# A minibinder against the molybdopterin synthase sulfur carrier subunit

The starting design is a 93-residue minibinder that rests its third and fourth helices against strands and loops of its target, a bacterial molybdopterin synthase sulfur carrier subunit. All structures and binding outcomes here are predictions from a modelled interface, not measurements.

Target sequence: MSKSSISVTVKLFAAFQEAYGVSELTLEFPQETTVSQVLEHSIAQYPQLEHWRDRTRFGLNLEFVSPDTLLQDGDEVVLIPPVSGG

Starting design: NNLNKSKKDEKESEKLKKIIIKKLKKAFKKYGLNQKRLKRYISILKKKKYSAKLAKKALRIADKLISMMEAGEGENPEAYAAEWDFFEWVLKQ

Here is the predicted structure of the unmutated complex.
């Protein structure tokens, strides 16, 4: 069966940058992956990030988007956690 | 003057930057936001050269942030600090 995946760049700020130790990643996802699933990927890898799940905003290609927005190959995703409260 | 295509793009970009600055000044005054943030954004906007296309994206983001603050009327202005930091990051691109 042919494998279809997309490649996205993820820009990391604040708690996400701290957890990963880098400011940017390139990740591969299946077709029809939503932007919020990028956040879930991060939480699966660093469970402490679940604290920020409900307050994380999403940027996609220099625009704010809803969590349900579908990714496309070459997209730039930004995970924007709250900075107040640590 | 009008024969320089790069100069025409720069003029359009500068027009858009002035619109962005005007909107930011109005919003920061209306919602009592930190004037040091405003001054920093204006400095970045004046210092960096933007294509008209990129300036349009910055305007769209500013409009979105202002709309989000308007919808969240009564919230602590610092509740949107991360969103404004994202705006600043975009301005630096």
């Amino acid at each position: 069966m042919s494998k279809s995946s997309i490649s996205v760049t993820v820009k990391l700020f604040a708690a996400f940058q701290e957890a990963y130790g880098v400011s940017e990643l390139t990740l591969e996802f299946p077709q029809e992956t939503t932007v919020s699933q990028v956040l879930e990927h991060s939480i699966a890898q660093y469970p402490q990030l679940e604290h920020w799940r409900d307050r994380t905003r999403f940027g996609l290609n220099l625009e704010f988007v809803s969590p349900d927005t579908l990714l496309q190959d070459g997209d730039e995703v930004v995970l924007i956690p709250p900075v107040s409260g640590g | 003057n009008n024969l320089n295509k790069s100069k025409k793009d720069e003029k359009e970009s500068e027009k858009l930057k002035k619109i962005i600055i005007k909107k930011l000044k109005k919003a920061f005054k209306k919602y009592g936001l930190n004037q040091k943030r405003l001054k920093r954004y204006i400095s970045i906007l004046k210092k960096k050269k933007y294509s008209a296309k990129l300036a349009k994206k910055a305007l769209r983001i500013a409009d979105k942030l202002i709309s989000m603050m308007e919808a969240g009327e009564g919230e602590n202005p610092e509740a949107y600090a991360a969103e404004w930091d994202f705006f600043e990051w975009v301005l630096k691109q």

On binder helix 3, Ile61, Lys64 and Leu65 gather around target Phe64, Arg60 forms a salt bridge with target Glu63, and Met68 leans on target Arg57. On helix 4, Glu83 pairs with that same arginine, while Phe86, Trp89 and Val90 cover a largely hydrophobic patch that includes target Phe13, Leu62, Val78 and Ile80.

## The hydrophobic patch and target Phe64

The first design has tyrosine in place of binder Trp89, whose ring lies against target Lys11, Phe13, Leu62, Glu76 and Val78. The modelled interaction gets stronger, and this becomes the running best. Tyrosine keeps the hydrophobic contacts and adds hydrogen bonds to target Lys11 and Glu76, so a ring with a polar tip probably suits this charged edge of the patch. Elsewhere, binder Phe86 gains contact with target Glu63, and binder Met68 leaves target Arg57.

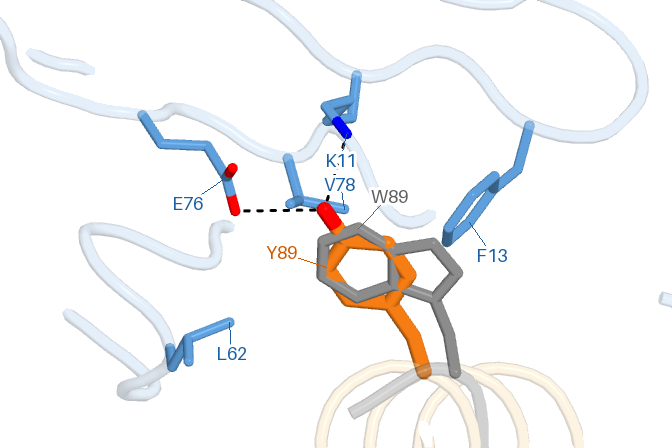
Tyrosine (orange) in place of binder Trp89 (gray), with target Lys11, Phe13, Leu62, Glu76 and Val78 in blue. Here and below, any dashes link polar atoms that lie close in one sampled model; the text counts only contacts that most of the models share.

With Tyr89 carried forward, the next design puts asparagine in place of binder Leu65, a neighbour of target Phe64. The modelled interaction gets much weaker, and the binder cannot be placed reliably. A polar amide is probably a poor partner for the phenyl ring.

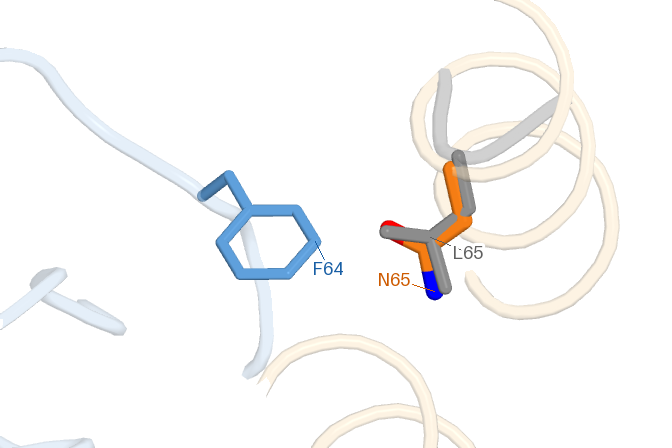
Asparagine in place of binder Leu65, overlaid on the earlier pose beside target Phe64.

Proline in place of binder Phe86 changes a central helix 4 residue that touches target Gly59, Leu62, Glu63, Phe64, Val78 and Ile80. The result is a far weaker modelled interaction, with no dependable pose. Proline removes the ring and may also distort the helix.

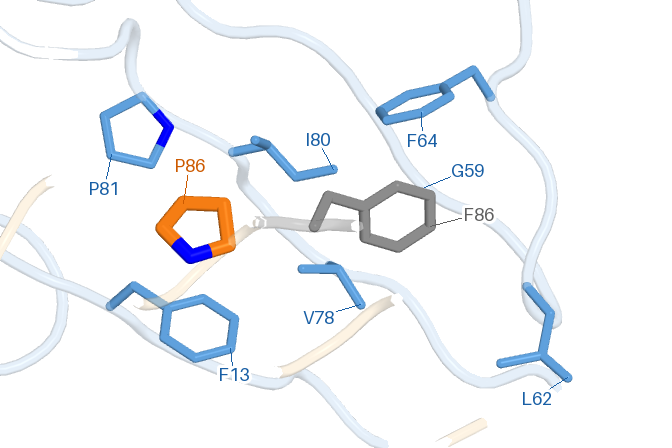
Proline in place of binder Phe86, among target residues including Phe13, Leu62, Phe64, Val78 and Ile80.

Another design sets lysine in place of binder Phe86, over the same patch. The modelled interaction weakens sharply, and the docking is uncertain. Lysine suits a helix, so the likely costs are the missing ring and a charge among nonpolar groups.

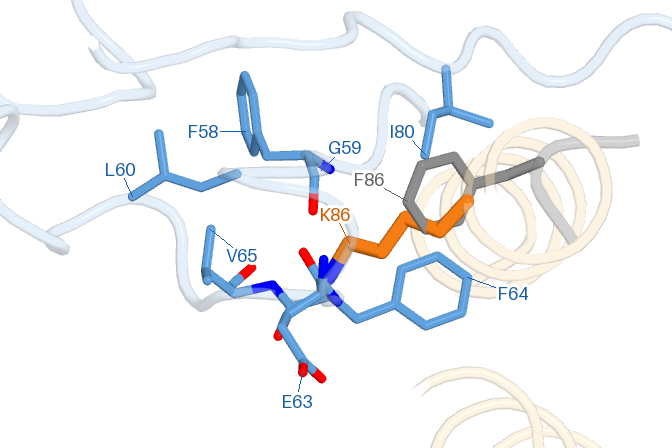
Lysine in place of binder Phe86, overlaid on the earlier pose near target Gly59, Glu63, Phe64 and Ile80.

## Around target Asn61 and Leu62

At the binder's C-terminus, tryptophan goes in place of Gln93, which rests on target Leu62. This makes the modelled interaction much weaker. No trustworthy pose emerges, so contacts cannot explain the loss.

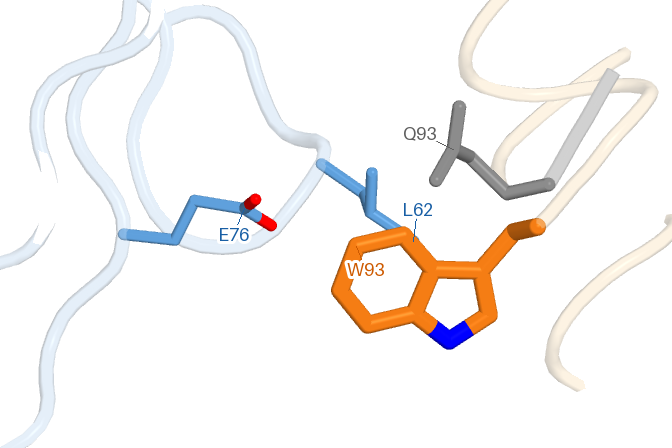
Tryptophan in place of binder Gln93, with target Leu62 and Glu76.

Binder Lys57, on helix 3, hydrogen-bonds to the backbone of target Asn61 and lies along target Leu62. With alanine in place of Lys57, the modelled interaction gets weaker. Alanine makes no lasting contact with the target, which suggests that the lysine's reach and hydrogen bond are useful.

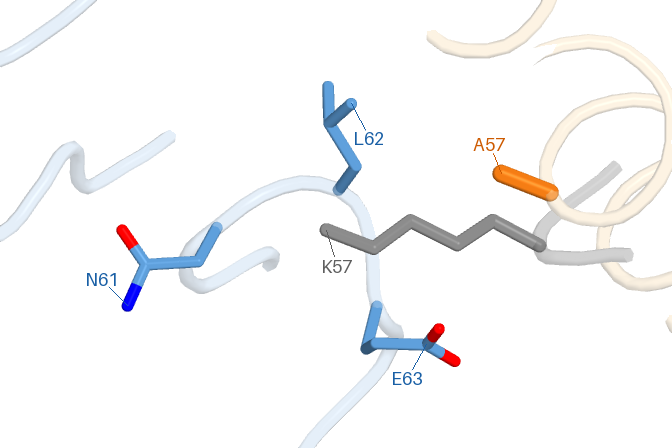
Alanine in place of binder Lys57, with target Asn61, Leu62 and Glu63.

Further along helix 3, leucine in place of binder Ala62 alters a position with no regular target partner. The modelled interaction is essentially unchanged, and the substitution is not kept. Leucine does not engage the target either, which may explain the indifference, although binder Leu65 loses touch with target Phe64.

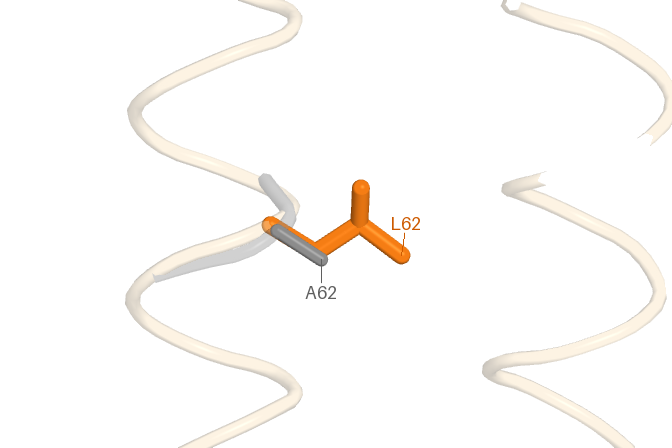
Leucine in place of binder Ala62, with no target residue near enough to draw.

## The aromatic face of helix 4

Glutamate in place of binder Tyr89 exchanges the ring that hydrogen-bonds to target Lys11 and Glu76 and covers target Phe13, Leu62 and Val78. The modelled interaction becomes far weaker, leaving the binder's position unresolved. Glutamate probably covers the nonpolar surface poorly and may be repelled by target Glu76.

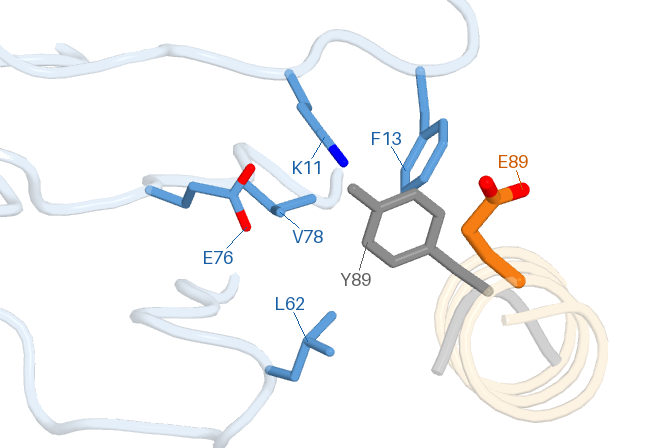
Glutamate in place of binder Tyr89, with target Lys11, Phe13, Leu62, Glu76 and Val78.

The next design has glycine in place of binder Phe86, the ring seated among target Leu62, Phe64, Val78 and Ile80. A much weaker modelled interaction follows, without a settled pose. Glycine, proline and lysine differ widely, so the loss of the phenyl ring is the simplest explanation for all three.

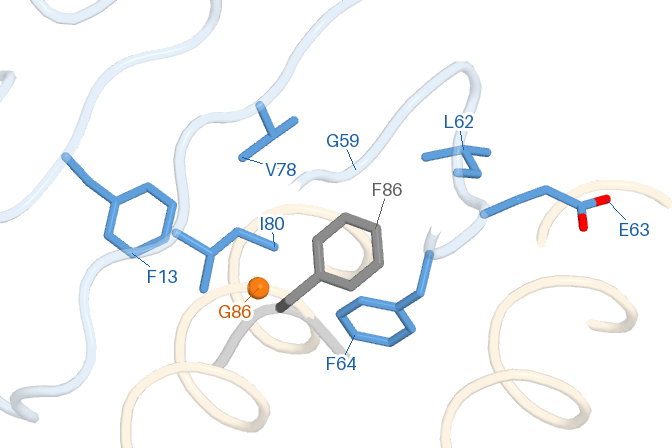
Glycine in place of binder Phe86, facing target residues including Gly59, Leu62, Phe64, Val78 and Ile80.

Lysine in place of binder Tyr89 changes the partner of target Lys11, Phe13 and Glu76 again. The modelled interaction weakens greatly, and no reliable arrangement is found. Any attraction to target Glu76 apparently cannot make up for losing the ring and bringing a like charge near target Lys11.

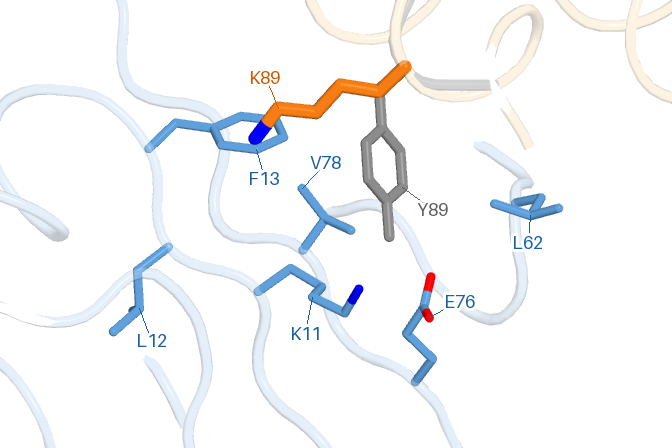
Lysine in place of binder Tyr89, overlaid on the earlier pose near target Lys11, Phe13, Leu62 and Glu76.

## Along helices 3 and 4

One design combines four substitutions on binder helix 3: phenylalanine in place of Leu54, valine in place of Arg60, glutamate in place of Ile61 and proline in place of Leu65. Leu54 grazes target Leu62, Arg60 pairs with target Glu63, and the other two contact target Phe64. The modelled interaction gets far weaker, with no credible pose. A lost salt bridge, a charge beside the target ring and a proline within the helix could each contribute.

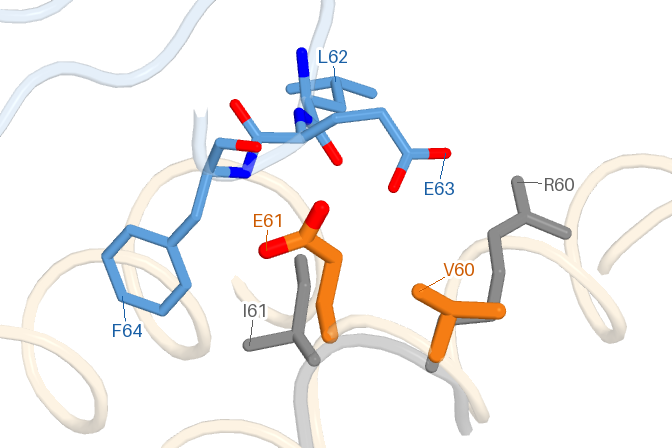
Glutamate in place of binder Ile61 and valine in place of binder Arg60, overlaid on the earlier pose with target Leu62, Glu63 and Phe64.

Tyrosine in place of binder Lys57 swaps the side chain that reaches target Leu62 and the backbone of target Asn61. Here the modelled interaction is much weaker, and the new contacts cannot be read with confidence. Since alanine costs less, the ring may fit badly in addition to removing the lysine's hydrogen bond.

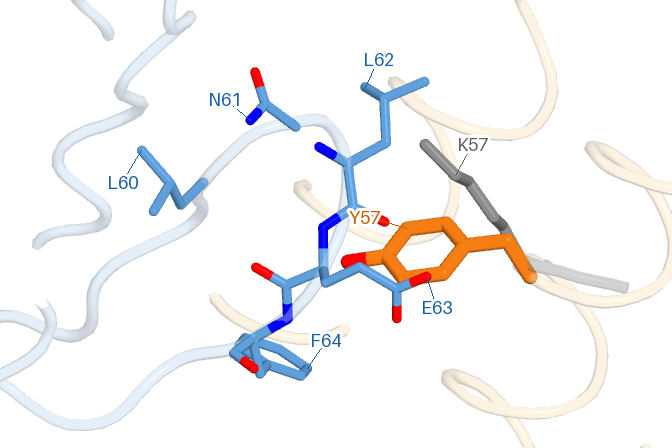
Tyrosine in place of binder Lys57, overlaid on the earlier pose beside target Leu60 through Phe64.

On helix 4, arginine goes in place of binder Tyr89, which spans target Lys11, Glu76 and the adjoining hydrophobic patch. The modelled interaction weakens steeply, and the binder's placement is unclear. Charges of either sign fare poorly here, which points to a need for an aromatic ring.

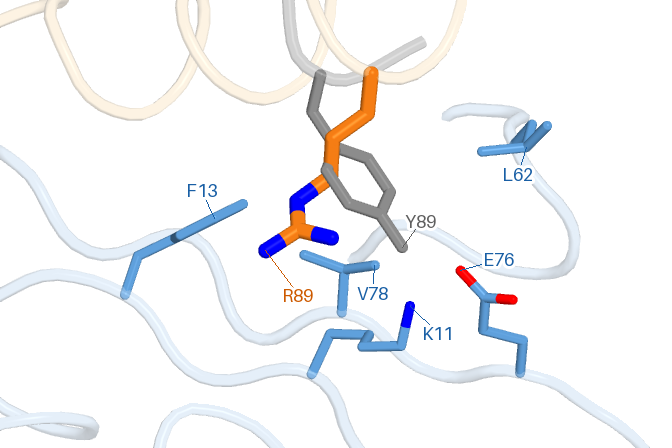
Arginine in place of binder Tyr89, with target Lys11, Phe13, Leu62, Glu76 and Val78.

The next binder carries phenylalanine in place of Leu65, alanine in place of both Glu83 and Asp85, and serine in place of Gln93. Leu65 and Glu83 touch target Phe64, Glu83 also pairs with target Arg57, Asp85 brushes target Gly86, and Gln93 meets target Leu62. Together the substitutions make the modelled interaction far weaker. The pose is too uncertain to interpret, and no single substitution can be blamed.

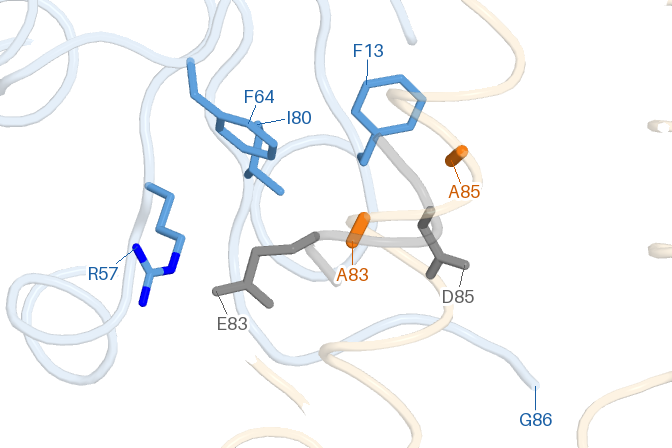
Alanine in place of binder Glu83 and Asp85, with target Phe13, Arg57, Phe64, Ile80 and Gly86.

Valine in place of binder Ile61 trims one carbon from a side chain lying against target Phe64. The modelled interaction gets much stronger, and Val61 joins Tyr89 in the running best. Valine still meets the ring, while binder Met68 now reaches target Arg57 and Phe64, and binder Tyr89 settles against target Glu76. The smaller hydrophobic side chain may let both helices seat more snugly.

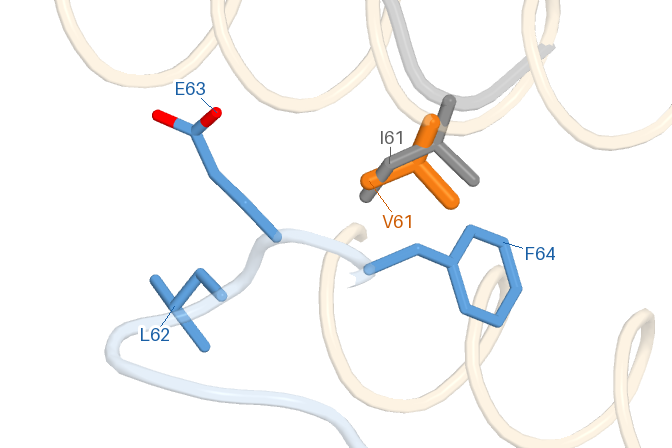
Valine in place of binder Ile61, with target Leu62, Glu63 and Phe64.

## The target's C-terminal loop and the surface beside it

On that background, threonine goes in place of binder Ala82, a helix 4 residue touching target Pro82. The modelled interaction strengthens, so Thr82 is carried forward. It contacts target Phe13, Ile80 and Pro81 and hydrogen-bonds to the Pro81 backbone, so its methyl and hydroxyl groups probably both help. Nearby, binder Glu83 picks up target Ile80 and binder Asp85 picks up target Phe13, while binder Ala81 eases away from target Val83.

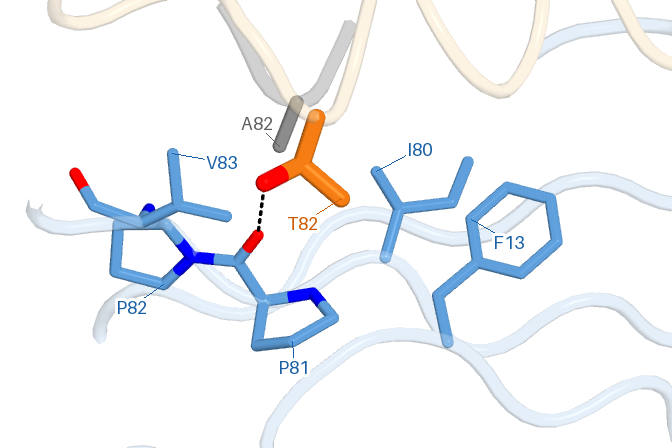
Threonine in place of binder Ala82, with target Phe13 and Ile80 through Val83.

Isoleucine in place of binder Leu65 reshapes another partner of target Phe64. The modelled interaction holds about level, and the running best keeps leucine. Isoleucine contacts the same ring, suggesting that either aliphatic shape serves.

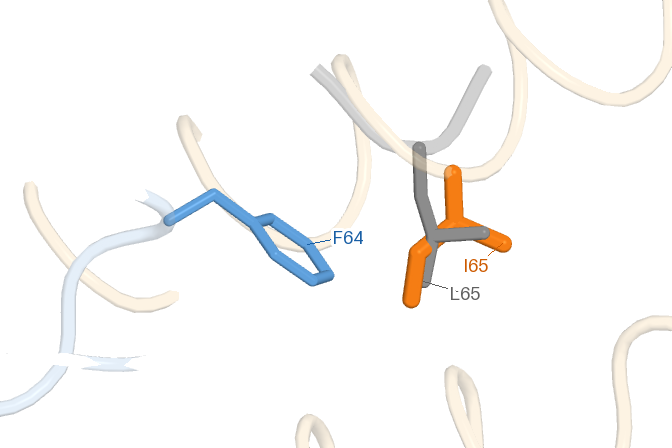
Isoleucine in place of binder Leu65, beside target Phe64.

Another binder combines isoleucine in place of Leu65 with tyrosine in place of Gly74, glutamate in place of Ala81 and alanine in place of Glu83. Beforehand, Leu65 meets target Phe64, the loop residue Gly74 has no consistent partner, and Ala81 skims target Val83. Glu83 forms a salt bridge with target Arg57 and touches target Phe64 and Ile80. The modelled interaction gets stronger, and all four substitutions enter the running best.

Binder Tyr74 hydrogen-bonds to the backbone of target Arg55 and lies on target Pro82. Binder Ile65 stays on target Phe64, while Glu81 and Ala83 make only glancing contact. Target Arg57 now pairs with binder Glu73, though it also sits near the like charge of binder Lys64. Binder Ala79 gains a hydrogen bond to target Val83, backbone to backbone, and binder Met68 leaves target Phe64. The new loop contacts may outweigh the lost salt bridge, but the gain belongs to the set as a whole.

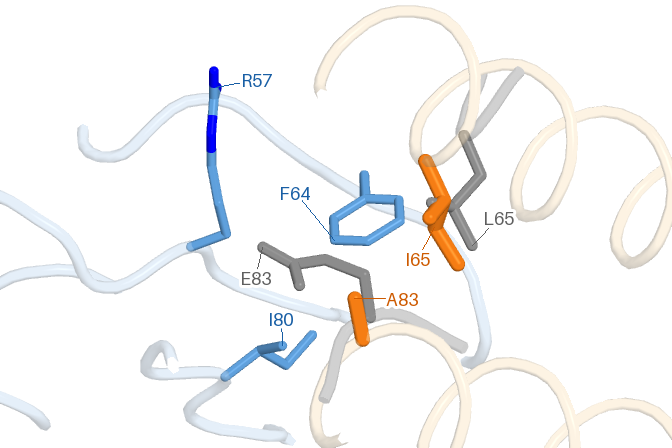
Alanine in place of binder Glu83 and isoleucine in place of binder Leu65, with target Arg57, Phe64 and Ile80.

From there, a design gives the binder glutamate in place of Arg60, asparagine in place of Glu73, serine in place of Thr82 and arginine in place of Tyr89. Arg60 and Glu73 form salt bridges with target Glu63 and Arg57 respectively, while Thr82 and Tyr89 hydrogen-bond to target Pro81 and Glu76. The modelled interaction comes out far weaker, and the running best stands.

Binder Glu60 has no stable partner, Asn73 only grazes target Arg57, and Ser82 touches target Pro81 without the hydrogen bond. Binder Arg89 pairs with target Glu76, but lies against positively charged target Lys11 and gives up target Phe13 and Leu62. Binder Lys57 gains a salt bridge with target Glu63, and binder Lys64 is no longer close to target Arg57. Arg89 is very costly alone in an earlier design and may suffice to explain the loss, though the substitutions are not separated here.

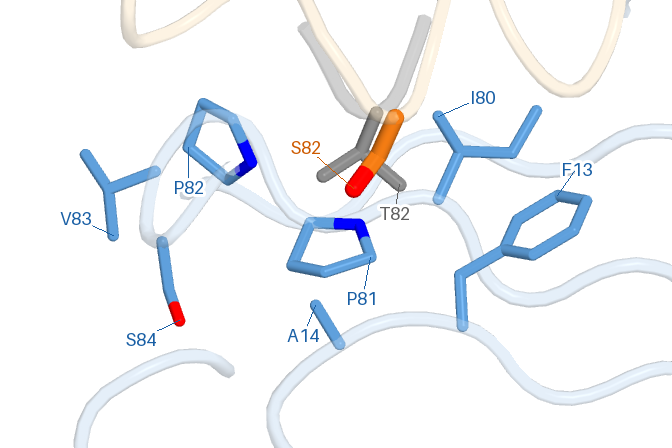
Serine in place of binder Thr82, with target Phe13, Ala14 and Ile80 through Ser84.

## The whole interface

The best design overall differs from the start by Val61, Ile65, Tyr74, Glu81, Thr82, Ala83 and Tyr89. Its modelled interaction is far stronger than the starting design's, and its interface is predicted with confidence.

Final design: NNLNKSKKDEKESEKLKKIIIKKLKKAFKKYGLNQKRLKRYISILKKKKYSAKLAKKALRVADKIISMMEAGEYENPEAYETAWDFFEYVLKQ

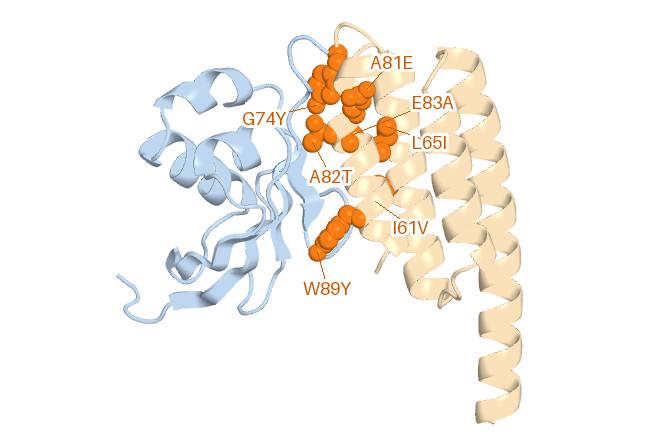
The final complex, with the target pale blue, the binder pale orange and the side chains that differ from the start as orange spheres.

## What the target wants from a binder

The predictions favor aromatic anchors on binder helix 4. Phe86 sits among target Leu62, Phe64, Val78 and Ile80, and Tyr89 does better than tryptophan where that patch meets target Lys11 and Glu76. Against target Phe64, they favor aliphatic side chains on helix 3: valine over isoleucine at binder position 61, and leucine or isoleucine at 65.

Around this core, the favored designs hydrogen-bond to the target's backbone through binder Lys57 and Thr82. Binder Tyr74 does likewise, and binder Arg60 and Glu73 complement target Glu63 and Arg57, though these three are never changed alone.

The predictions argue against charged residues at binder position 89, lysine, glycine or proline at 86, asparagine at 65, and alanine or tyrosine at 57. Added bulk is no sure gain either: leucine at binder position 62 leaves the modelled interaction about the same, and tryptophan at 93 makes it far weaker.